# Side-chain substitutions in a nanobody against a DC-UbP/UBTD2 domain

The target was a DC-UbP/UBTD2 N-terminal domain-containing protein from Selenastraceae, possibly a single domain of the full protein.

Target sequence: MGCFQSKEEAAPGARPRGGKQEQEVAQIRKAVWKADQPLTAAELKRRRDEFWDTQPYYGGSKEIWDVLKAAVASEPALAKVLLEAAEVKVVRHDMSVSYDSRGFRYELPQFVLADPTNLLP

The binder was a 119-residue nanobody, numbered here sequentially along its chain, as is the target.

Starting sequence: EVQLVESGGGLVQPGGSLRLSCAASGFTVGSYLMSWVRQAPGKGLEWVSYIRKGTNKTNYADSVKGRFTISRDNSKNTLYLQMNSLRAEDTASYYCARLSLRGGIRFVWGQGTLVTVSS

Here is the predicted structure of the unmutated complex.
């Protein structure tokens, strides 16, 4: 297995792209949300696993669902590479809505996009 | 067998230029998204650039935009990274990577080539 599994923050994944296309290029950003009740990391993981395991049965392509799962877990620069390779168009800056090349719409709920602000340790 | 072999690294002074090559075998570089990734000593991976199949659409990290150019030569099955106006912070091992979505998300990596920018 290669060196691709690094968790270190290297940069530059969060920086704005070049300035020439500010209106045309969205920076991928994490959602900000608060859970109605504080969640443990284990409960959040269980809810995320259930989401990712079940969505392909309701529509879309498993390949695209796998790409979206990897992209939300990745640094922004890698996420863009994955989305580009799969020809996925992200129409919201937080990745909550995207389309594949066939036009199928993928919606991601807040709890898979980011940790809540009130996550329990 | 799918293989990627990087070459062209070396010691260069600030402001200098280098051209990295990535020779591919077992697949056609034009059929995949190909990228360059670098790792500075003691640091994590930093994505540098990619080139998309079919359209030659490219993208660059802000830290290298305007200085680096990714390209490919399909007749030689080779990916390139032209690096100009090199700086000390460009010192890193540079890796060529192929991304495939077939049967899951898979990366194939080369062994890397070391670029050292130092006076």

The site was mostly helical, spanning target residues E63 to A70 and A77 to A86, plus E87 in a loop. It combined hydrophobic side chains (V67, L78, V81, L82), small alanines and charged residues such as E84. The starting nanobody met it through L33 in CDR1, W47 in the framework, Y50 and R52 in CDR2, and L99, L101, I105 and F107 in CDR3.

All structures and binding effects described here were computed, not measured. Each mutant was built on and compared with the reference, meaning the best design up to that point. Substitutions always refer to the binder.

## R52->T and L101->W

Given R52->T and L101->W, the mutant was expected to bind less well than the reference. R52 had formed salt bridges with target E84 and E87, while L101 had packed against target E63, V67, A85 and A86. The mutant could not be placed reliably, so lost charge and added bulk both remained possible causes.

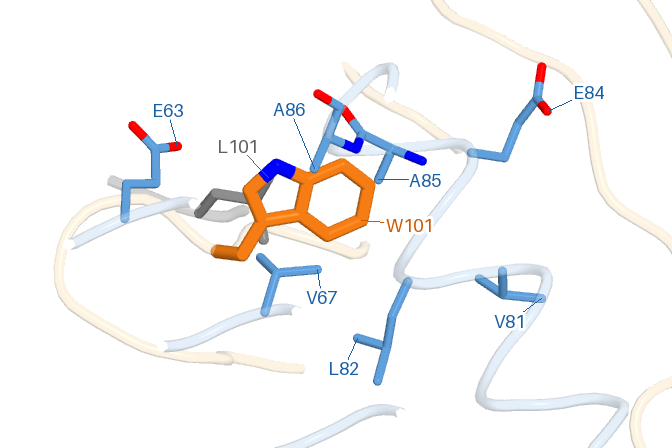
L101->W laid onto the earlier pose near target E63, V67, A85 and A86, with the old side chain gray, the new one orange and target residues blue. Dashes in these pictures mark polar contacts in a single prediction; only those that persist from model to model count as bonds in the text.

## R52->Y

With R52->Y alone, the predicted hold on the target loosened. No dependable pose emerged, but tyrosine carries no positive charge, so losing the salt bridges to target E84 and E87 was a likely reason.

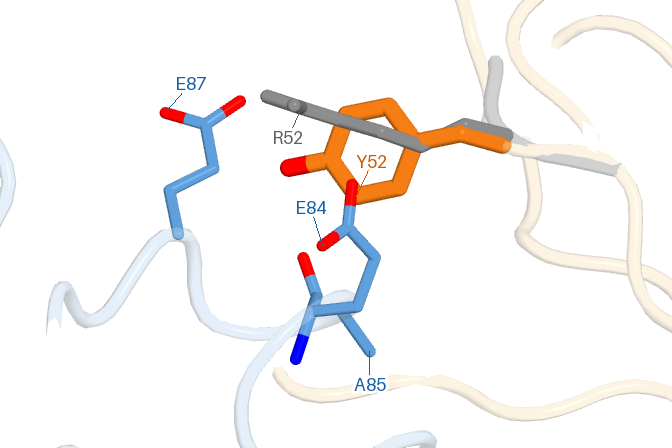
R52->Y laid onto the earlier pose, with target E84, A85 and E87.

## Y50->R

Y50->R was expected to lower affinity sharply. The tyrosine had rested against target V81 and E84, and the mutant's position was uncertain. Although arginine might seem suited to a nearby glutamate, it probably made a poor replacement for the ring's packing surface.

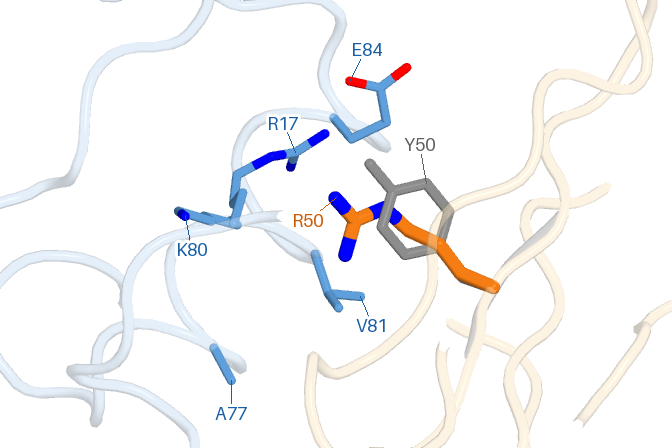
Y50->R laid onto the earlier pose, with target K80, V81 and E84.

## L101->K and F107->V

The consequence of L101->K with F107->V was much worse predicted binding, with no settled pose. Lysine put a charge where leucine had touched target V67 and the alanines, and valine may have been too short to reach target L78 as phenylalanine had.

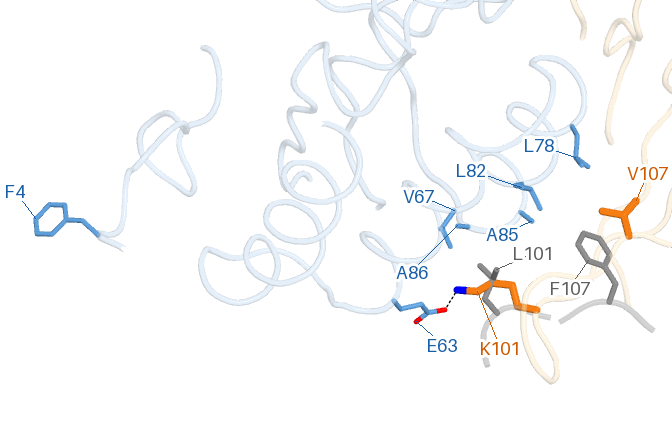
L101->K and F107->V, with target E63, V67, L78 and L82.

## N59->T and L99->Y

Given N59->T and L99->Y, the mutant was expected to fall far short of the reference. N59, in CDR2, had made no lasting contact, whereas L99 had sat against target V81, L82 and A85. Tyrosine may have crowded that spot, but there was no trustworthy pose to check.

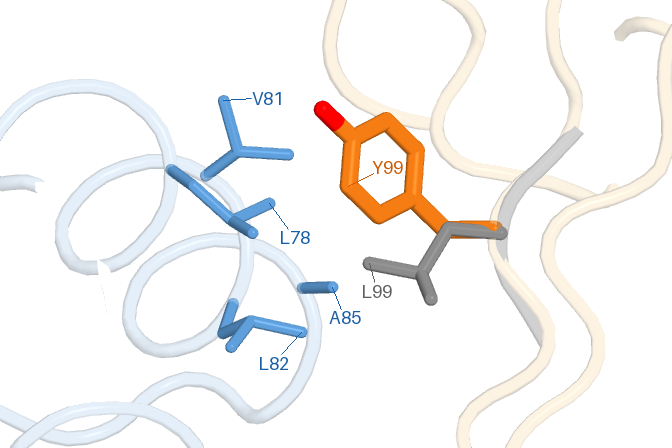
L99->Y laid onto the earlier pose, with target V81, L82 and A85.

## N59->Q and I105->L

Provided N59->Q and I105->L were present, the modelled hold loosened greatly, and the complex was poorly defined. Only I105 had consistently touched the target, at V67 and L82. Both substitutions were conservative, and the old contacts did not explain so large a loss.

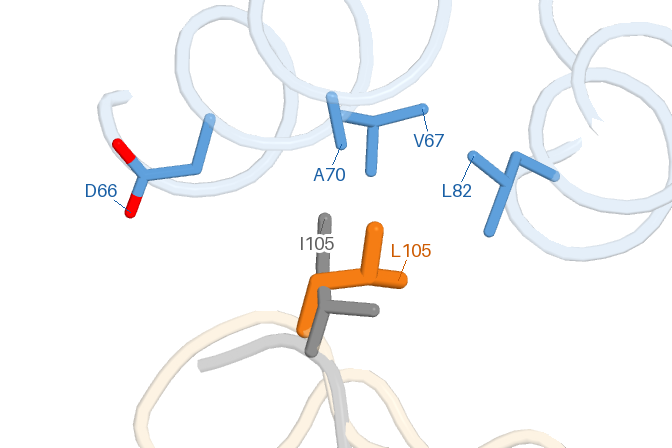
I105->L, with target D66, V67, A70 and L82.

## L99->V and R102->S

L99->V with R102->S was expected to raise affinity, and this mutant became the reference. The smaller valine still met target V81, L82 and A85, while CDR3 position 102 had no stable contact before or after.

The pose shifted, bringing binder S35, L45 and W47 against target V81, E75 and K80, respectively. Binder Y50 left target V81, and binder L101 left target V67. Valine may have let the nanobody settle differently, though serine could also have contributed.

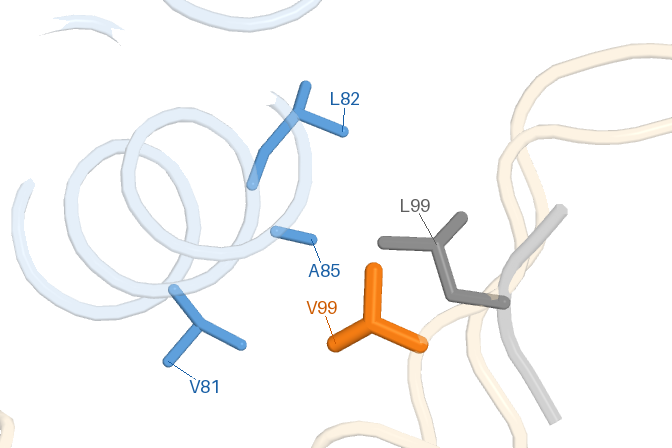
L99->V, with target V81, L82 and A85.

## Y50->R and F107->N

For Y50->R with F107->N, predicted binding worsened greatly, and no clear pose was found. In the new reference, Y50 hydrogen-bonded to target E84, and F107 covered target L78, V81 and L82. Arginine had already been unfavorable alone, and a polar asparagine seemed ill suited to that hydrophobic patch.

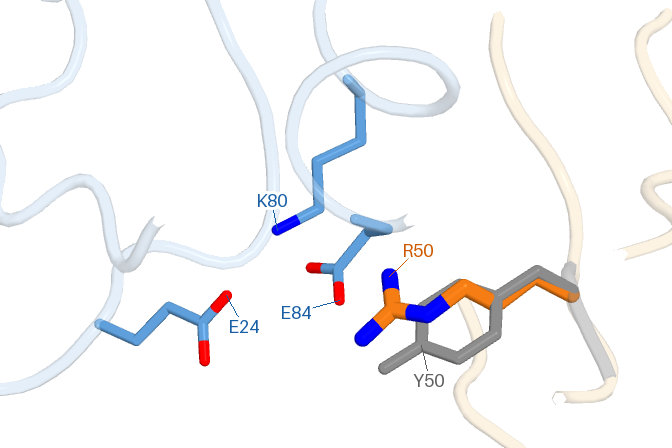
Y50->R laid onto the earlier pose, with target E24, K80 and E84.

## L33->Q and L101->N

Given L33->Q and L101->N, the mutant was expected to bind far less well. L33 had packed against target E84 and A85, and L101 against target A85 and A86. The new arrangement was unresolved, but amides are costly to bury, and alanine side chains offer them no hydrogen bonds.

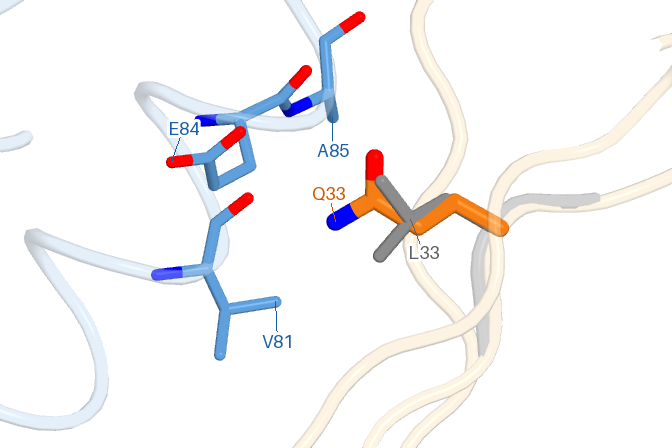
L33->Q laid onto the earlier pose, with target V81, E84 and A85.

## L33->T and F107->S

With L33->T and F107->S, the predicted hold weakened severely, leaving no reliable pose. Both replacements were smaller and more polar. They probably withdrew packing surface from target E84 and A85 on one side and from target L78, V81 and L82 on the other.

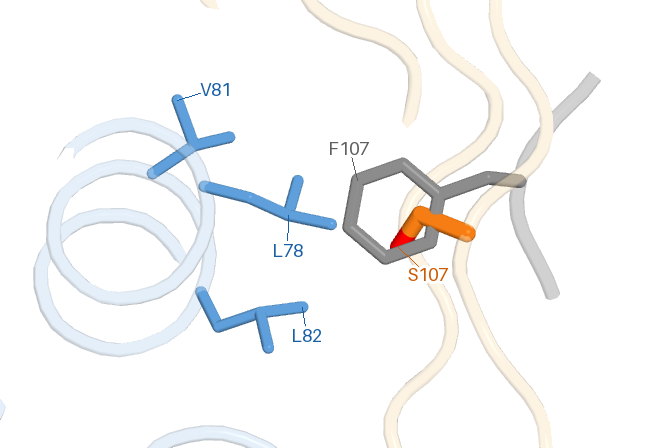
F107->S, with target L78, V81 and L82.

## S35->Q and R52->I

S35->Q with R52->I was expected to lower affinity steeply, and the mutant's placement was doubtful. S35, in CDR1, had touched target V81, where glutamine may have lacked room. R52 had contacted target E87 and hydrogen-bonded to the backbone of target E84, a bond that isoleucine's side chain cannot make.

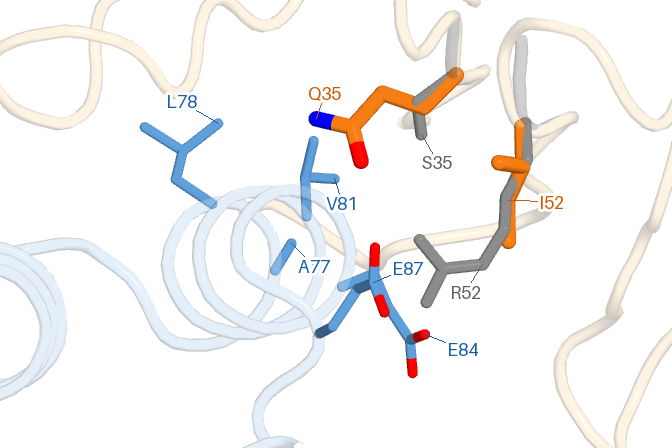
R52->I and S35->Q laid onto the earlier pose, with target V81, E84 and E87.

## V29->L and F107->W

The consequence of V29->L with F107->W was much better predicted binding, and both were carried into the new reference. Position 29, in CDR1, had no persistent target contact in either form. Tryptophan met the same target L78, V81 and L82 as phenylalanine, and its broader ring plausibly covered them more fully, although an indirect effect of L29 could not be excluded.

Binder L101 regained target V67. Meanwhile, binder W47 lost target V81, and binder V99 drew back from target V81 and A85.

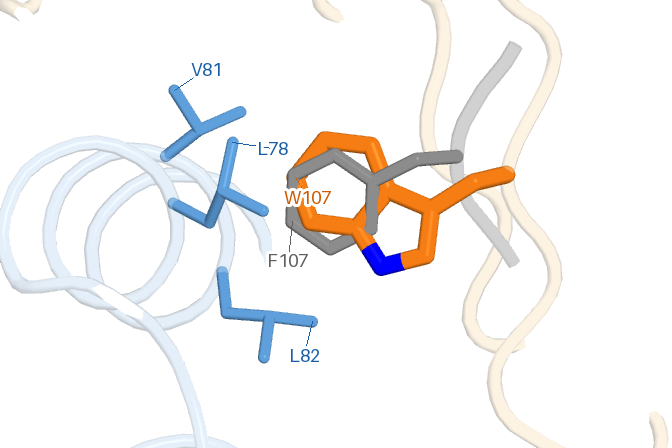
F107->W, with target L78, V81 and L82.

## I105->A and W107->M

Given I105->A and W107->M, the mutant was expected to fall short of the reference. Alanine kept target V67 but lost L82, while methionine retained target L78, V81 and L82 with less surface to offer. The pose shifted, and binder R52 lost its salt bridge to target E84 while gaining a hydrogen bond to the backbone of target A85. Thinner packing and the lost charge pair may both have mattered.

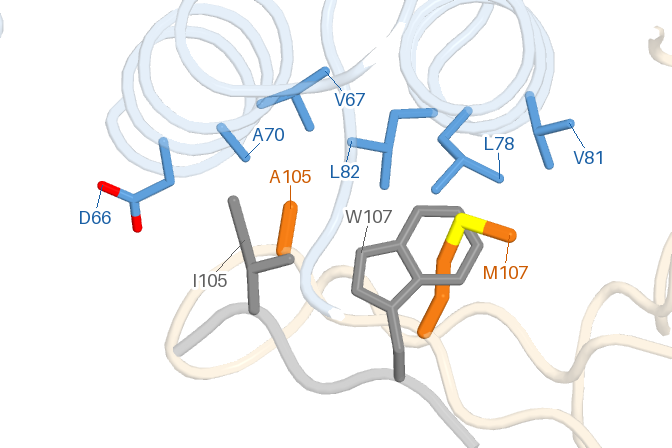
W107->M and I105->A, with the old binder laid onto the new pose near target V67, L78, V81 and L82.

## L33->N and V99->F

Provided L33->N and V99->F were present, the computed hold loosened greatly. Asparagine gave up leucine's contacts with target E84 and A85. Phenylalanine pressed against target V81, L82 and A85, which valine had only grazed, but binder S35, L45 and W47 lost target V81, L78 and A77, respectively. New contacts through binder W47 and Y50 evidently did not compensate.

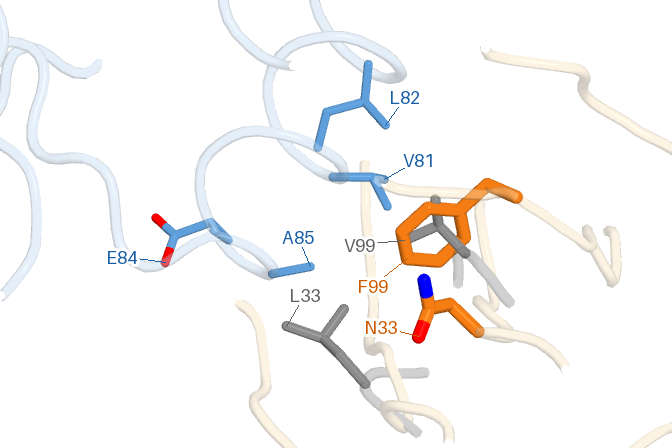
V99->F and L33->N, with target V81, L82, E84 and A85.

## L33->F

L33->F was expected to raise affinity, and it joined the reference. Phenylalanine kept the contacts with target E84 and A85, while binder W47 gained target V81 and binder R52 gained target E87. The flat ring probably fitted well over the alanine and the nonpolar stem of the glutamate.

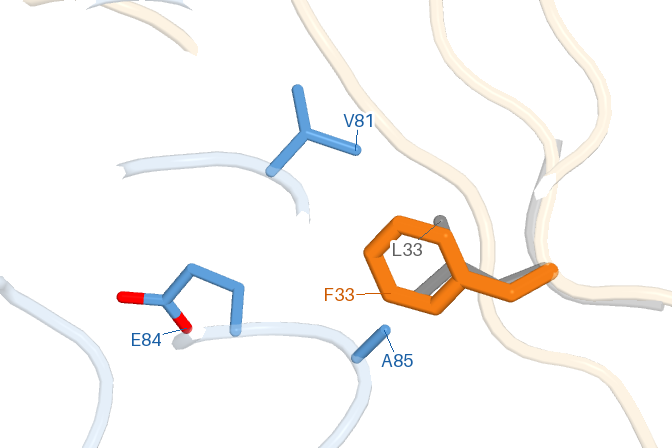
L33->F, with the old binder laid onto the new pose near target V81, E84 and A85.

## L101->I

For L101->I, predicted binding held about level, so the reference kept leucine. Isoleucine met the same target E63, V67, A85 and A86, and binder V99 reached target A85 as the pose shifted. Either branching pattern seemed acceptable at this size.

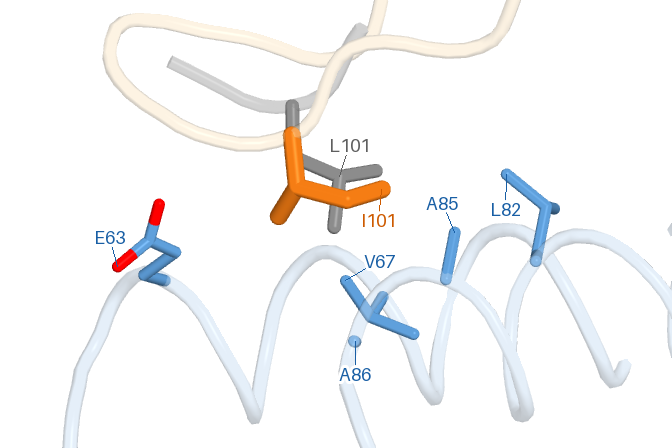
L101->I, with target E63, V67, A85 and A86.

## Y50->L and K57->R

Given Y50->L and K57->R, the mutant was expected to trail the reference by a wide margin, and its pose was indeterminate. K57, in CDR2, had not engaged the target steadily. Leucine could not reproduce tyrosine's hydrogen bond to target E84, making it the likelier cause, though it was not tested alone.

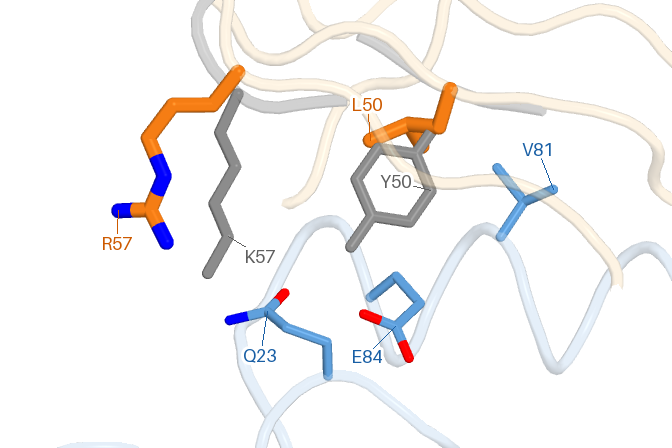
Y50->L and K57->R laid onto the earlier pose, with target Q23, V81 and E84.

## V99->L

With V99->L restoring the original residue, the predicted hold loosened. Leucine packed against target L82, but the pose moved. Binder S35, L45 and W47 lost target V81, L78 and A77, as they had in the mutant with F99, while binder W47 gained target L78 and binder Y50 gained target V81. This suggested that a compact residue at 99 let its neighbors seat better.

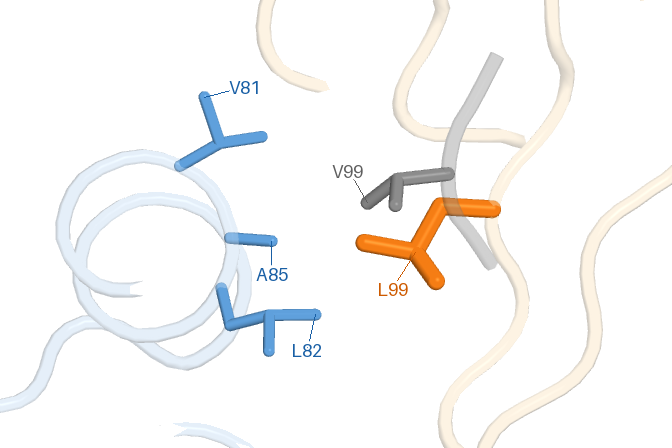
V99->L, with target V81, L82 and A85.

## F33->Y and R52->F

F33->Y with R52->F was expected to lower affinity greatly, and no convincing pose remained. Tyrosine added a hydroxyl to the ring that had packed against target E84 and A85. Phenylalanine could supply neither arginine's salt bridge to target E84 nor its hydrogen bond to that residue's backbone. The paired change left the effect of Y33 unknown.

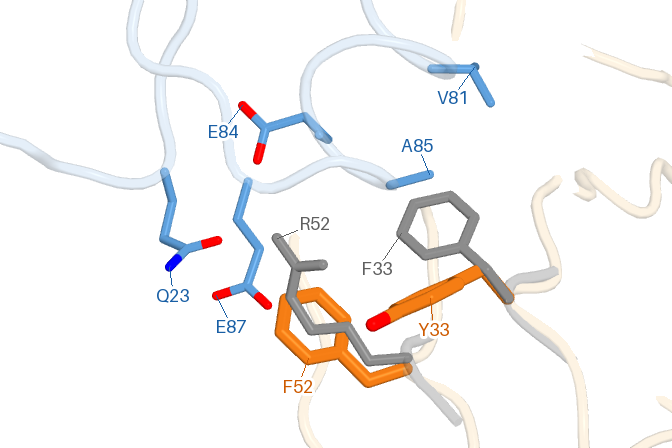
R52->F and F33->Y laid onto the earlier pose, with target E84, A85 and E87.

## What the target wanted from a binder

The best design carried V29->L, L33->F, L99->V, R102->S and F107->W. It was predicted to bind far better than the starting nanobody, with a confidently modelled interface.

Final sequence: EVQLVESGGGLVQPGGSLRLSCAASGFTLGSYFMSWVRQAPGKGLEWVSYIRKGTNKTNYADSVKGRFTISRDNSKNTLYLQMNSLRAEDTASYYCARVSLSGGIRWVWGQGTLVTVSS

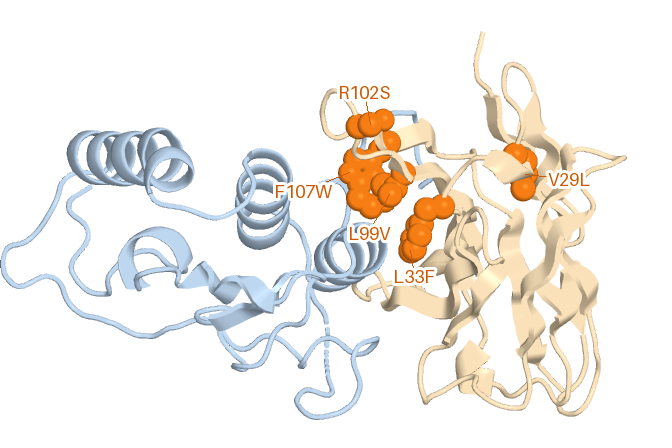
The final complex, with the target pale blue, the binder pale orange and side chains that differ from the start as orange spheres.

The predictions favored broad hydrophobic cover: binder W107 over target L78, V81 and L82, and binder F33 over target E84 and A85. Leucine or isoleucine suited binder position 101, beside target V67 and A86, with binder I105 also meeting target V67. Framework residues L45, W47 and W109 of the binder extended the packing across target A77, L78, K80 and V81.

At the acidic edge, the predictions favored keeping binder Y50 for its hydrogen bond to target E84, and binder R52 for its salt bridge and backbone hydrogen bond to the same residue. Every mutant that replaced either fared worse.

Small side chains, valine at 99 and serine at 35, appeared to suit the binder positions facing target V81. The predictions argued against added bulk there, against removing the charge at 52, and against small or polar replacements at 33, 101 and 107, although much of that evidence came from paired substitutions.